# Side chains at the interface of a minibinder and an A/B barrel protein

The target was a stress-response A/B barrel domain-containing protein from Mycobacteriales. Its binding site was a largely helical surface bordered by loops and a few strand residues.

Target sequence: MAAALRRAASDAGALHWVVGPTLPGSRNGGDLLVHVRFASKRQWDCTAPCFAAILGDPAVGRVNGATYSGTPVHAGQKPGAVYRTLLLAVSPDTAEDTVARFEADLRLMPRYVRTITGWQLSRVEEATGASAWTHVFEQLFTNVDGLMGPYLMHPIHWAVVDRWFDPECPDVIVRDRVCHSFCISTDPVLT

The starting design was a three-helix minibinder of 65 residues: LIIYDEDTDEEIAEKLKEFKEENGMTEELYKQLVPFVLKYKKDRGGKGNNYKSERYQEKRERYFV

Modelled complex:
Amino acid sequence: MAAALRRAASDAGALHWVVGPTLPGSRNGGDLLVHVRFASKRQWDCTAPCFAAILGDPAVGRVNGATYSGTPVHAGQKPGAVYRTLLLAVSPDTAEDTVARFEADLRLMPRYVRTITGWQLSRVEEATGASAWTHVFEQLFTNVDGLMGPYLMHPIHWAVVDRWFDPECPDVIVRDRVCHSFCISTDPVLT
Amino acid sequence: LIIYDEDTDEEIAEKLKEFKEENGMTEELYKQLVPFVLKYKKDRGGKGNNYKSERYQEKRERYFV
Repeated sequence: MAAALRRAASDAGALHWVVGPTLPGSRNGGDLLVHVRFASKRQWDCTAPCFAAILGDPAVGRVNGATYSGTPVHAGQKPGAVYRTLLLAVSPDTAEDTVARFEADLRLMPRYVRTITGWQLSRVEEATGASAWTHVFEQLFTNVDGLMGPYLMHPIHWAVVDRWFDPECPDVIVRDRVCHSFCISTDPVLT
Repeated sequence: LIIYDEDTDEEIAEKLKEFKEENGMTEELYKQLVPFVLKYKKDRGGKGNNYKSERYQEKRERYFV
């Protein structure tokens, strides 16, 4: 599975890819994290049937996926060792001004959490799986401790950002379970 | 940053000020963040964000962000 996905990325001329087992602490992200970056949407469109065929293997029980565009932001001197994705679905009736405030709050984290060494926040163009994913938030962390310590314990995270996800908060706009996945990064993604 | 059940509002503001100095946070963000942290604790019946707490464990299972 992983080798076939890496080969498909390489054969398609992808710029970068990460295909790795999800690490302990991942939630609702399954067993494998896959990221493939292409130079253009056309290049992805030409390659998508090959990926669909590989993911159609009976050994694959579920796929939660998103396609999106954007340019990563580099935030550190050293490459990060851990690649993390968050798939989330903002409620479809949410006003655009509210979505913009949510996105601005998310961007506070890579600005102030020093263990994030690269990031990208993207609106989803095409979603697959359990929810109609609207956003992908990607980060590179210095290491697992950088995710599980400074990131989790930052007051921006638990006091500001979490209000958008907490079903007991009046501000909640993300009600479907998120996909939080991370793996060891062996390729210079988000550089 | 951890805040505990027994931390007073004044102790929380001081912890955040020290956190601001150690982490390069702007004065503007600090001033915005203080009321968010105080409201967080108050809305939870005076409970802090201790990662061993039952609410923190529930949060990690439902919406780890």

The site included a mostly nonpolar stretch from target M153 to V160, with R114 nearby and an acidic loop carrying D166 and E168. Nothing was measured experimentally; all structures and binding effects were computational predictions. Each mutant was compared with the parent sequence, meaning the best design up to that point.

## Helices 1 and 2 against target P155, W158 and R114

For the L16→N mutant, binding was expected to be far weaker than that of the parent sequence. Binder L16, in helix 1, had rested against target P155, and with asparagine there the complex could not be modelled reliably. A polar amide was probably a poor partner for the proline ring, though it may also have disturbed the binder's fold.

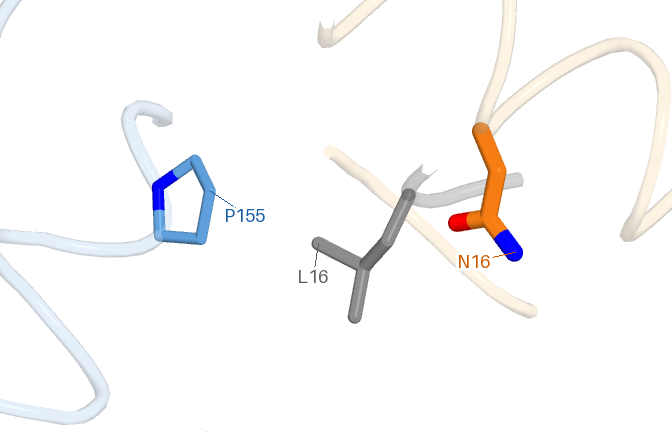
L16→N near target P155, with the mutant laid onto the earlier pose, the old side chain gray, the new one orange and the target blue. Throughout, dashed lines are the polar contacts of just the one model drawn; only those that persist from model to model count as bonds in the text.

The predicted interaction suffered greatly with V37→G. Binder V37, in helix 2, had lain against target W158, whereas glycine kept no consistent contact. Hydrogen bonds from binder L1 to target M153 and binder N23 to target R114 also disappeared. Glycine has no side chain and favors helices poorly, so it plausibly left a hole and loosened its surroundings.

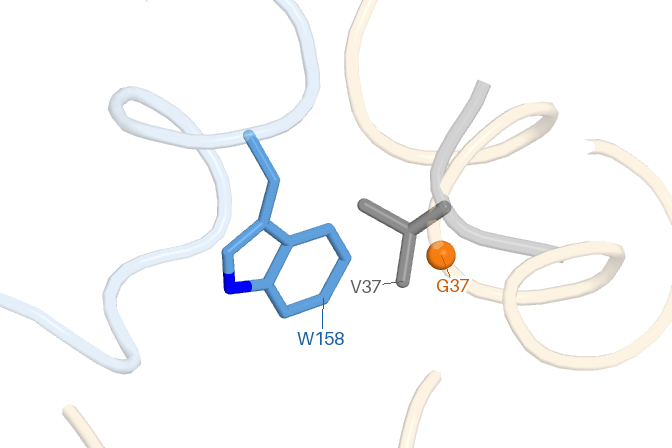
V37→G near target W158, with the old binder laid onto the new pose.

Next came N23→Q, and the predicted call was enhanced binding. Both residues, at the end of helix 1, hydrogen-bonded through their backbone to target R114, so the contacts did not explain the gain. Glutamine's greater preference for helices may have contributed. Q23 was carried forward into the parent sequence.

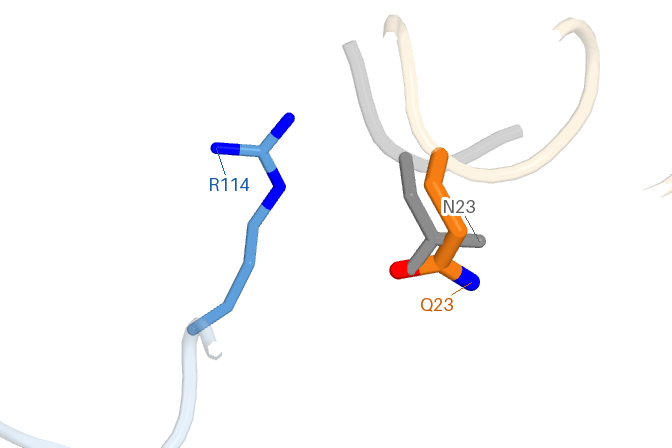
N23→Q beside target R114.

## Helices 2 and 3 around the acidic loop

Given Y40→L and R60→F together, the binder was predicted to hold the target much less strongly. In helix 2, L40 still met target W158 and A159. In helix 3, F60 exchanged an unfavorable approach to target R27 for contact with target L152, while binder K59 left its salt bridges with target D166 and E168 for one with D162. Either the lost ring at position 40 or the rearranged charges could have been responsible.

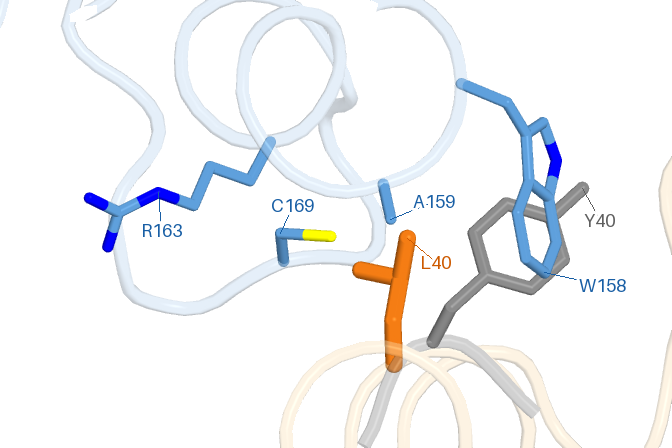
Y40→L among target W158, A159, R163 and C169.

With K59→H, binding was expected to be weaker than the parent's. Binder K59, in helix 3, had formed salt bridges with target D166 and E168, but histidine merely leaned on D166. Being shorter and mostly uncharged at neutral pH, it presumably could not complement the acidic loop as lysine had.

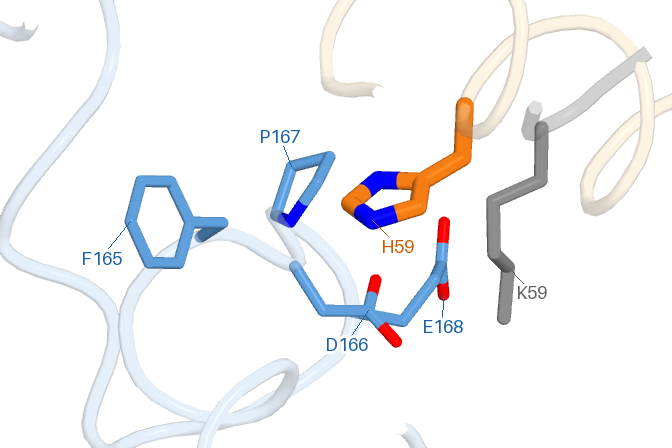
K59→H beside target F165, D166, P167 and E168.

## The surface around target I156 and M153

The modelled interaction suffered badly under L33→A. From helix 2, binder L33 had covered target P155 and I156, while alanine only grazed I156. Binder L1 and Y51 also lost contacts with target M153, and binder K59 lost its bridge to target E168. These scattered losses suggested that leucine's bulk helped to seat the whole binder.

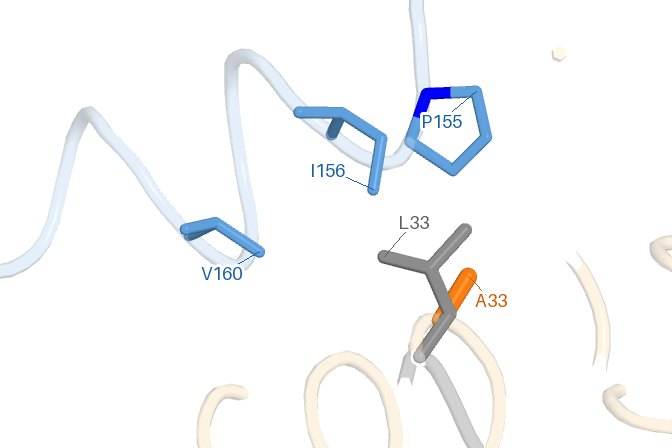
L33→A facing target P155, I156 and V160.

For L33→Y combined with K39→N, the prediction was sharply reduced binding. The parent's L33 had sat on target P155 and I156, whereas K39, further along helix 2, had only brushed target C169, P170 and D171. No trustworthy arrangement emerged for the mutant complex. Crowding by the larger, more polar tyrosine was a reasonable suspect, but the swaps were not tested separately.

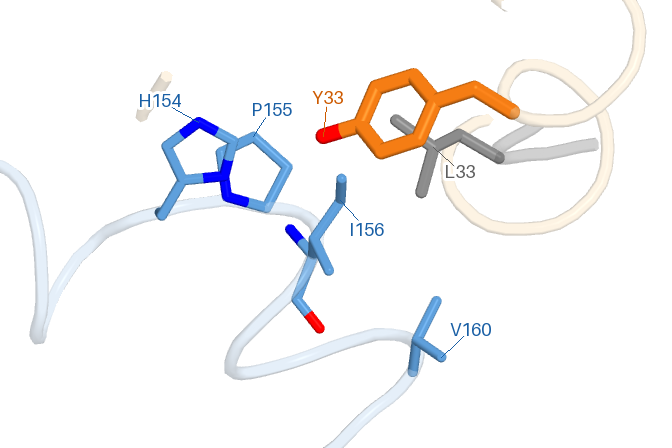
L33→Y with target H154, P155, I156 and V160.

Edited by M25→Q and Y51→K, both in loops, the binder was predicted to bind far less strongly. M25 had scarcely reached target H154, while Q25 lay against target Y112 and hydrogen-bonded to its backbone. K51, however, gave up tyrosine's contact with target M153, and binder L1 and I2 lost interactions with that methionine too. The new hydrogen bond apparently could not offset the losses, although neither swap could be blamed alone.

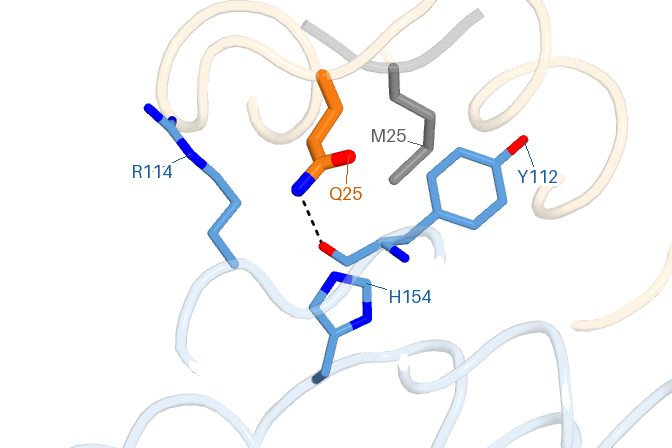
M25→Q near target Y112, R114 and H154.

## Target W158 and its neighbors

For the mutant carrying N49→L and Y63→F, the expectation was weaker binding than the parent's. Binder loop position 49 touched target W158 either way. In helix 3, F63 kept tyrosine's contact with target P167 and added D162, F165 and D166. Elsewhere, binder Y40 gained a hydrogen bond to target D166, but binder L1 and I2 lost contacts with target M153, and binder R55 lost its salt bridge to target E168. Extra contacts in one place did not guarantee a better design.

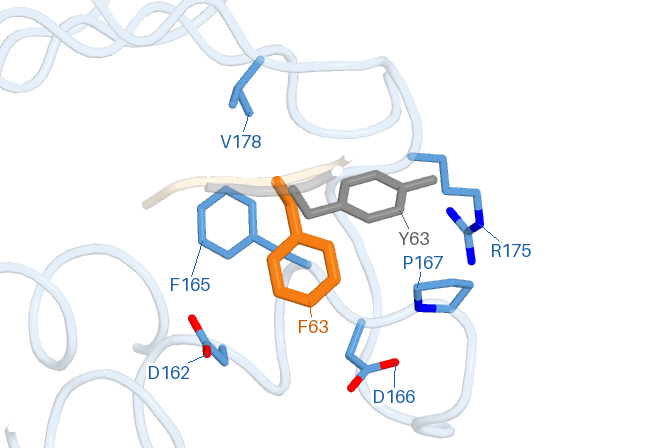
Y63→F among target D162, F165, D166 and P167.

The predicted interaction benefited from L1→F together with Y40→F. At the binder's N terminus, F1 lay on target P155 and W158 as leucine had, though without the backbone hydrogen bonds to target M153 and W158. F40 kept tyrosine's contacts with target W158 and A159. Binder Q32 now reached target L108, and binder F36 reached target A159, while binder L16 left target P155. Phenyl rings may have suited this nonpolar surface, but the credit belonged to the pair, and both swaps joined Q23 in the parent sequence.

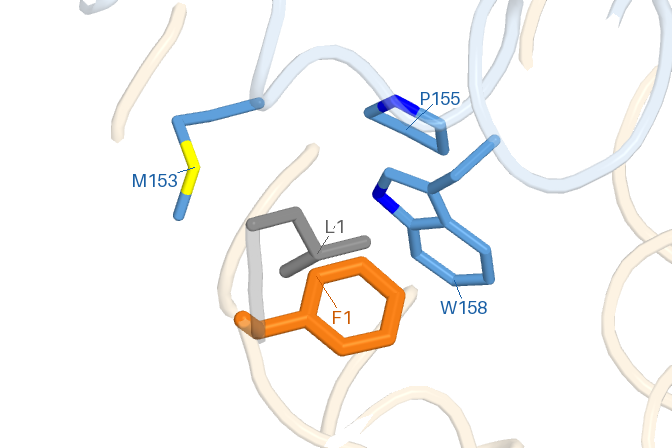
L1→F beside target M153, P155 and W158.

Q23→N and L33→F were examined together, and the computed verdict was greatly reduced binding. The restored N23 made only marginal contact with target R114. Binder F33 kept target I156 and reached L108 and V160, but left P155. Asparagine had already been the less favored choice at position 23, so the cost of F33 itself was uncertain. Still, every mutant replacing L33 had fared poorly, consistent with a space shaped for leucine.

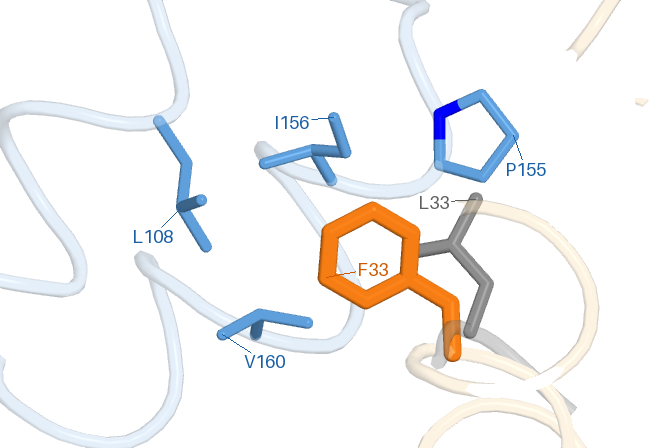
L33→F among target L108, P155, I156 and V160.

With the swap F36→V, the binder was expected to bind less strongly. Binder F36, in helix 2, had spanned target A159, V160 and R163. Valine retained the first two but fell short of R163, and binder Q32 lost target L108. The ring's reach seemed to matter in addition to its nonpolar character.

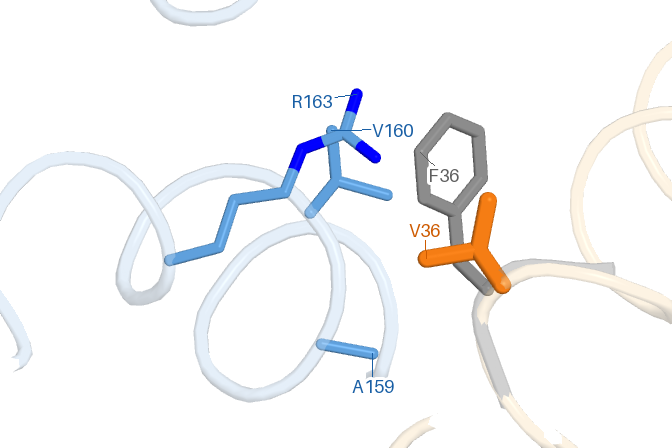
F36→V facing target A159, V160 and R163.

For I3→V with Y51→F, predicted binding was about on par with the parent's. Both positions lay in binder loops. V3 still touched target W158, and F51 kept target M153 while adding W158. These conservative swaps preserved the nonpolar contacts, suggesting that the hydroxyl of Y51 was dispensable here. Neither was carried forward.

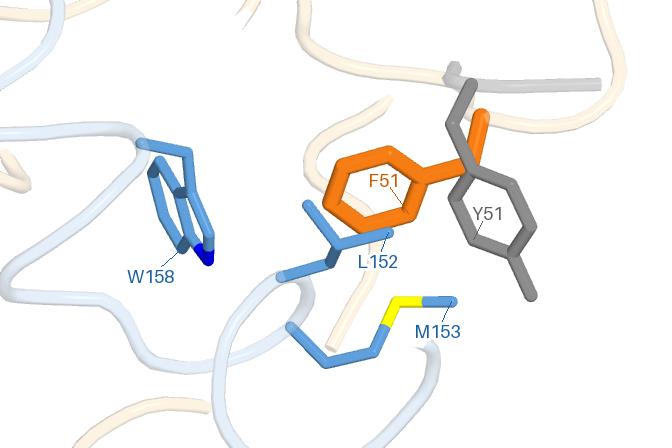
Y51→F near target L152, M153 and W158.

## Along the target from H154 to R163

The computed interaction suffered with F19→L. In helix 1, binder F19 had covered target H154 and P155, whereas leucine met only P155. Binder E22 and Q23 gained hydrogen bonds to the target, but binder L29, Q32 and D43 each lost a contact. An aromatic face was probably better able to span the histidine and proline rings.

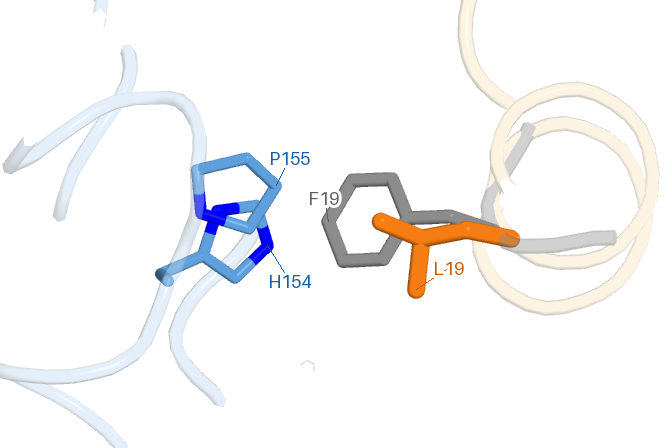
F19→L by target H154 and P155, with the old binder laid onto the new pose.

On F40→W, the predicted call was a large reduction in binding. Tryptophan touched the same target residues as phenylalanine, W158 and A159, yet binder F36 lost target A159, binder Q32 lost target L108, and binder F64 lost target F165. The bulkier indole may have nudged helix 2 out of position, a cost that a new salt bridge from binder R44 to target E168 apparently did not repay.

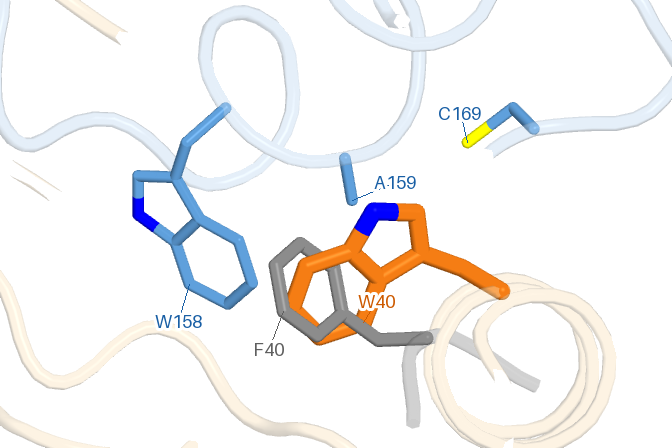
F40→W beside target W158, A159 and C169.

Changed by N49→L alone, the binder was predicted to bind much less strongly. This loop position again met target W158 with either side chain, so the local contact offered no explanation. Binder L29, Q32 and D43 lost contacts, while L16 and Y63 gained some. Asparagine readily adopts backbone angles that leucine disfavors, so an altered loop shape could account for both mutants containing L49.

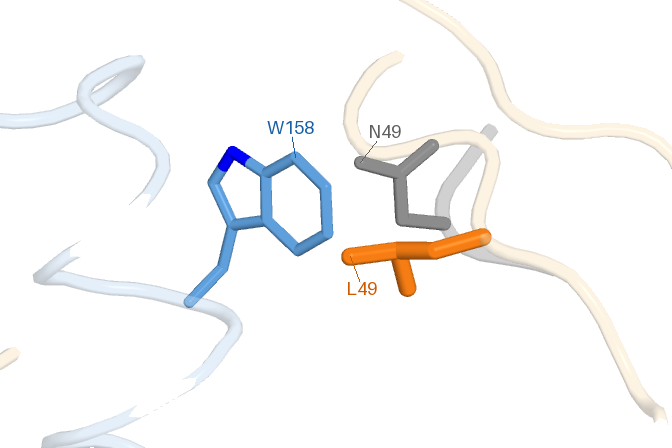
N49→L next to target W158.

For the V37→D mutant, binding was expected to be far weaker than the parent's. Valine had nestled against target W158, and the aspartate version yielded no dependable model of the complex. Burying a charge there would probably be costly. Together with the glycine mutant, this pointed to a need for a nonpolar side chain at binder position 37.

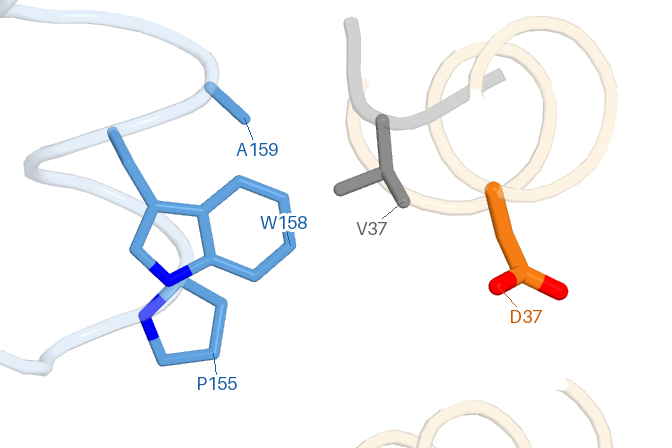
V37→D with target P155, W158 and A159.

The predicted interaction suffered heavily with F36→Y. Tyrosine retained the contacts with target A159, V160 and R163, and even added a hydrogen bond to R163. Further away, binder F64 moved from target D162, F165 and D166 to L152 and H180. The local contacts did not explain so large a loss, though accommodating the hydroxyl may have shifted the binder or cost too much in lost hydration.

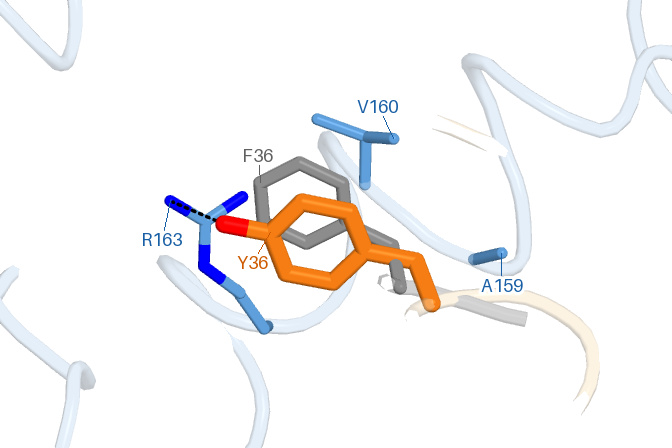
F36→Y facing target A159, V160 and R163.

## The interface as a whole

The best design carried L1→F, N23→Q and Y40→F. Its interface was modelled with confidence, and it was predicted to bind far better than the starting design.

Final sequence: FIIYDEDTDEEIAEKLKEFKEEQGMTEELYKQLVPFVLKFKKDRGGKGNNYKSERYQEKRERYFV

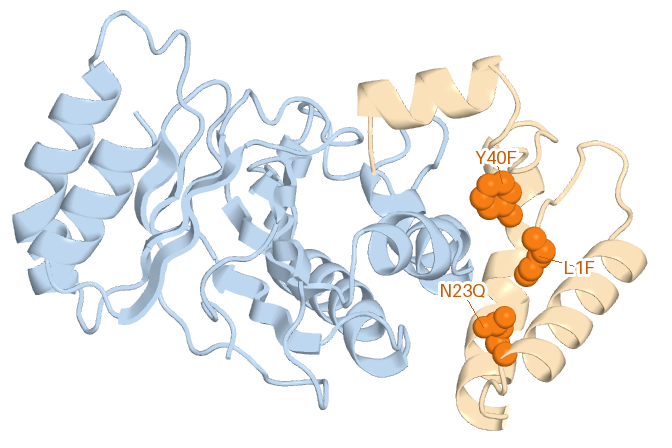
The final complex, with the target pale blue, the binder pale orange and the side chains that differ from the start shown as orange spheres.

The predictions favored a closely fitted nonpolar cover over target P155, I156, W158, A159 and V160. Binder helix 2 supplied much of it, through leucine at 33, valine at 37 and phenylalanine at 36 and 40. Binder F19 extended the cover, as did F1, whose benefit was seen only alongside F40. Leucine was preferred to asparagine at binder position 16, and either tyrosine or phenylalanine served at 51 against target M153.

Around that center, the predictions favored glutamine at binder position 23, asparagine at 49, and lysine at 59 facing target D166 and E168. They disfavored stripping away the central side chains, adding charge or polarity among them, and enlarging rings that already fitted, even when the swap brought a new hydrogen bond.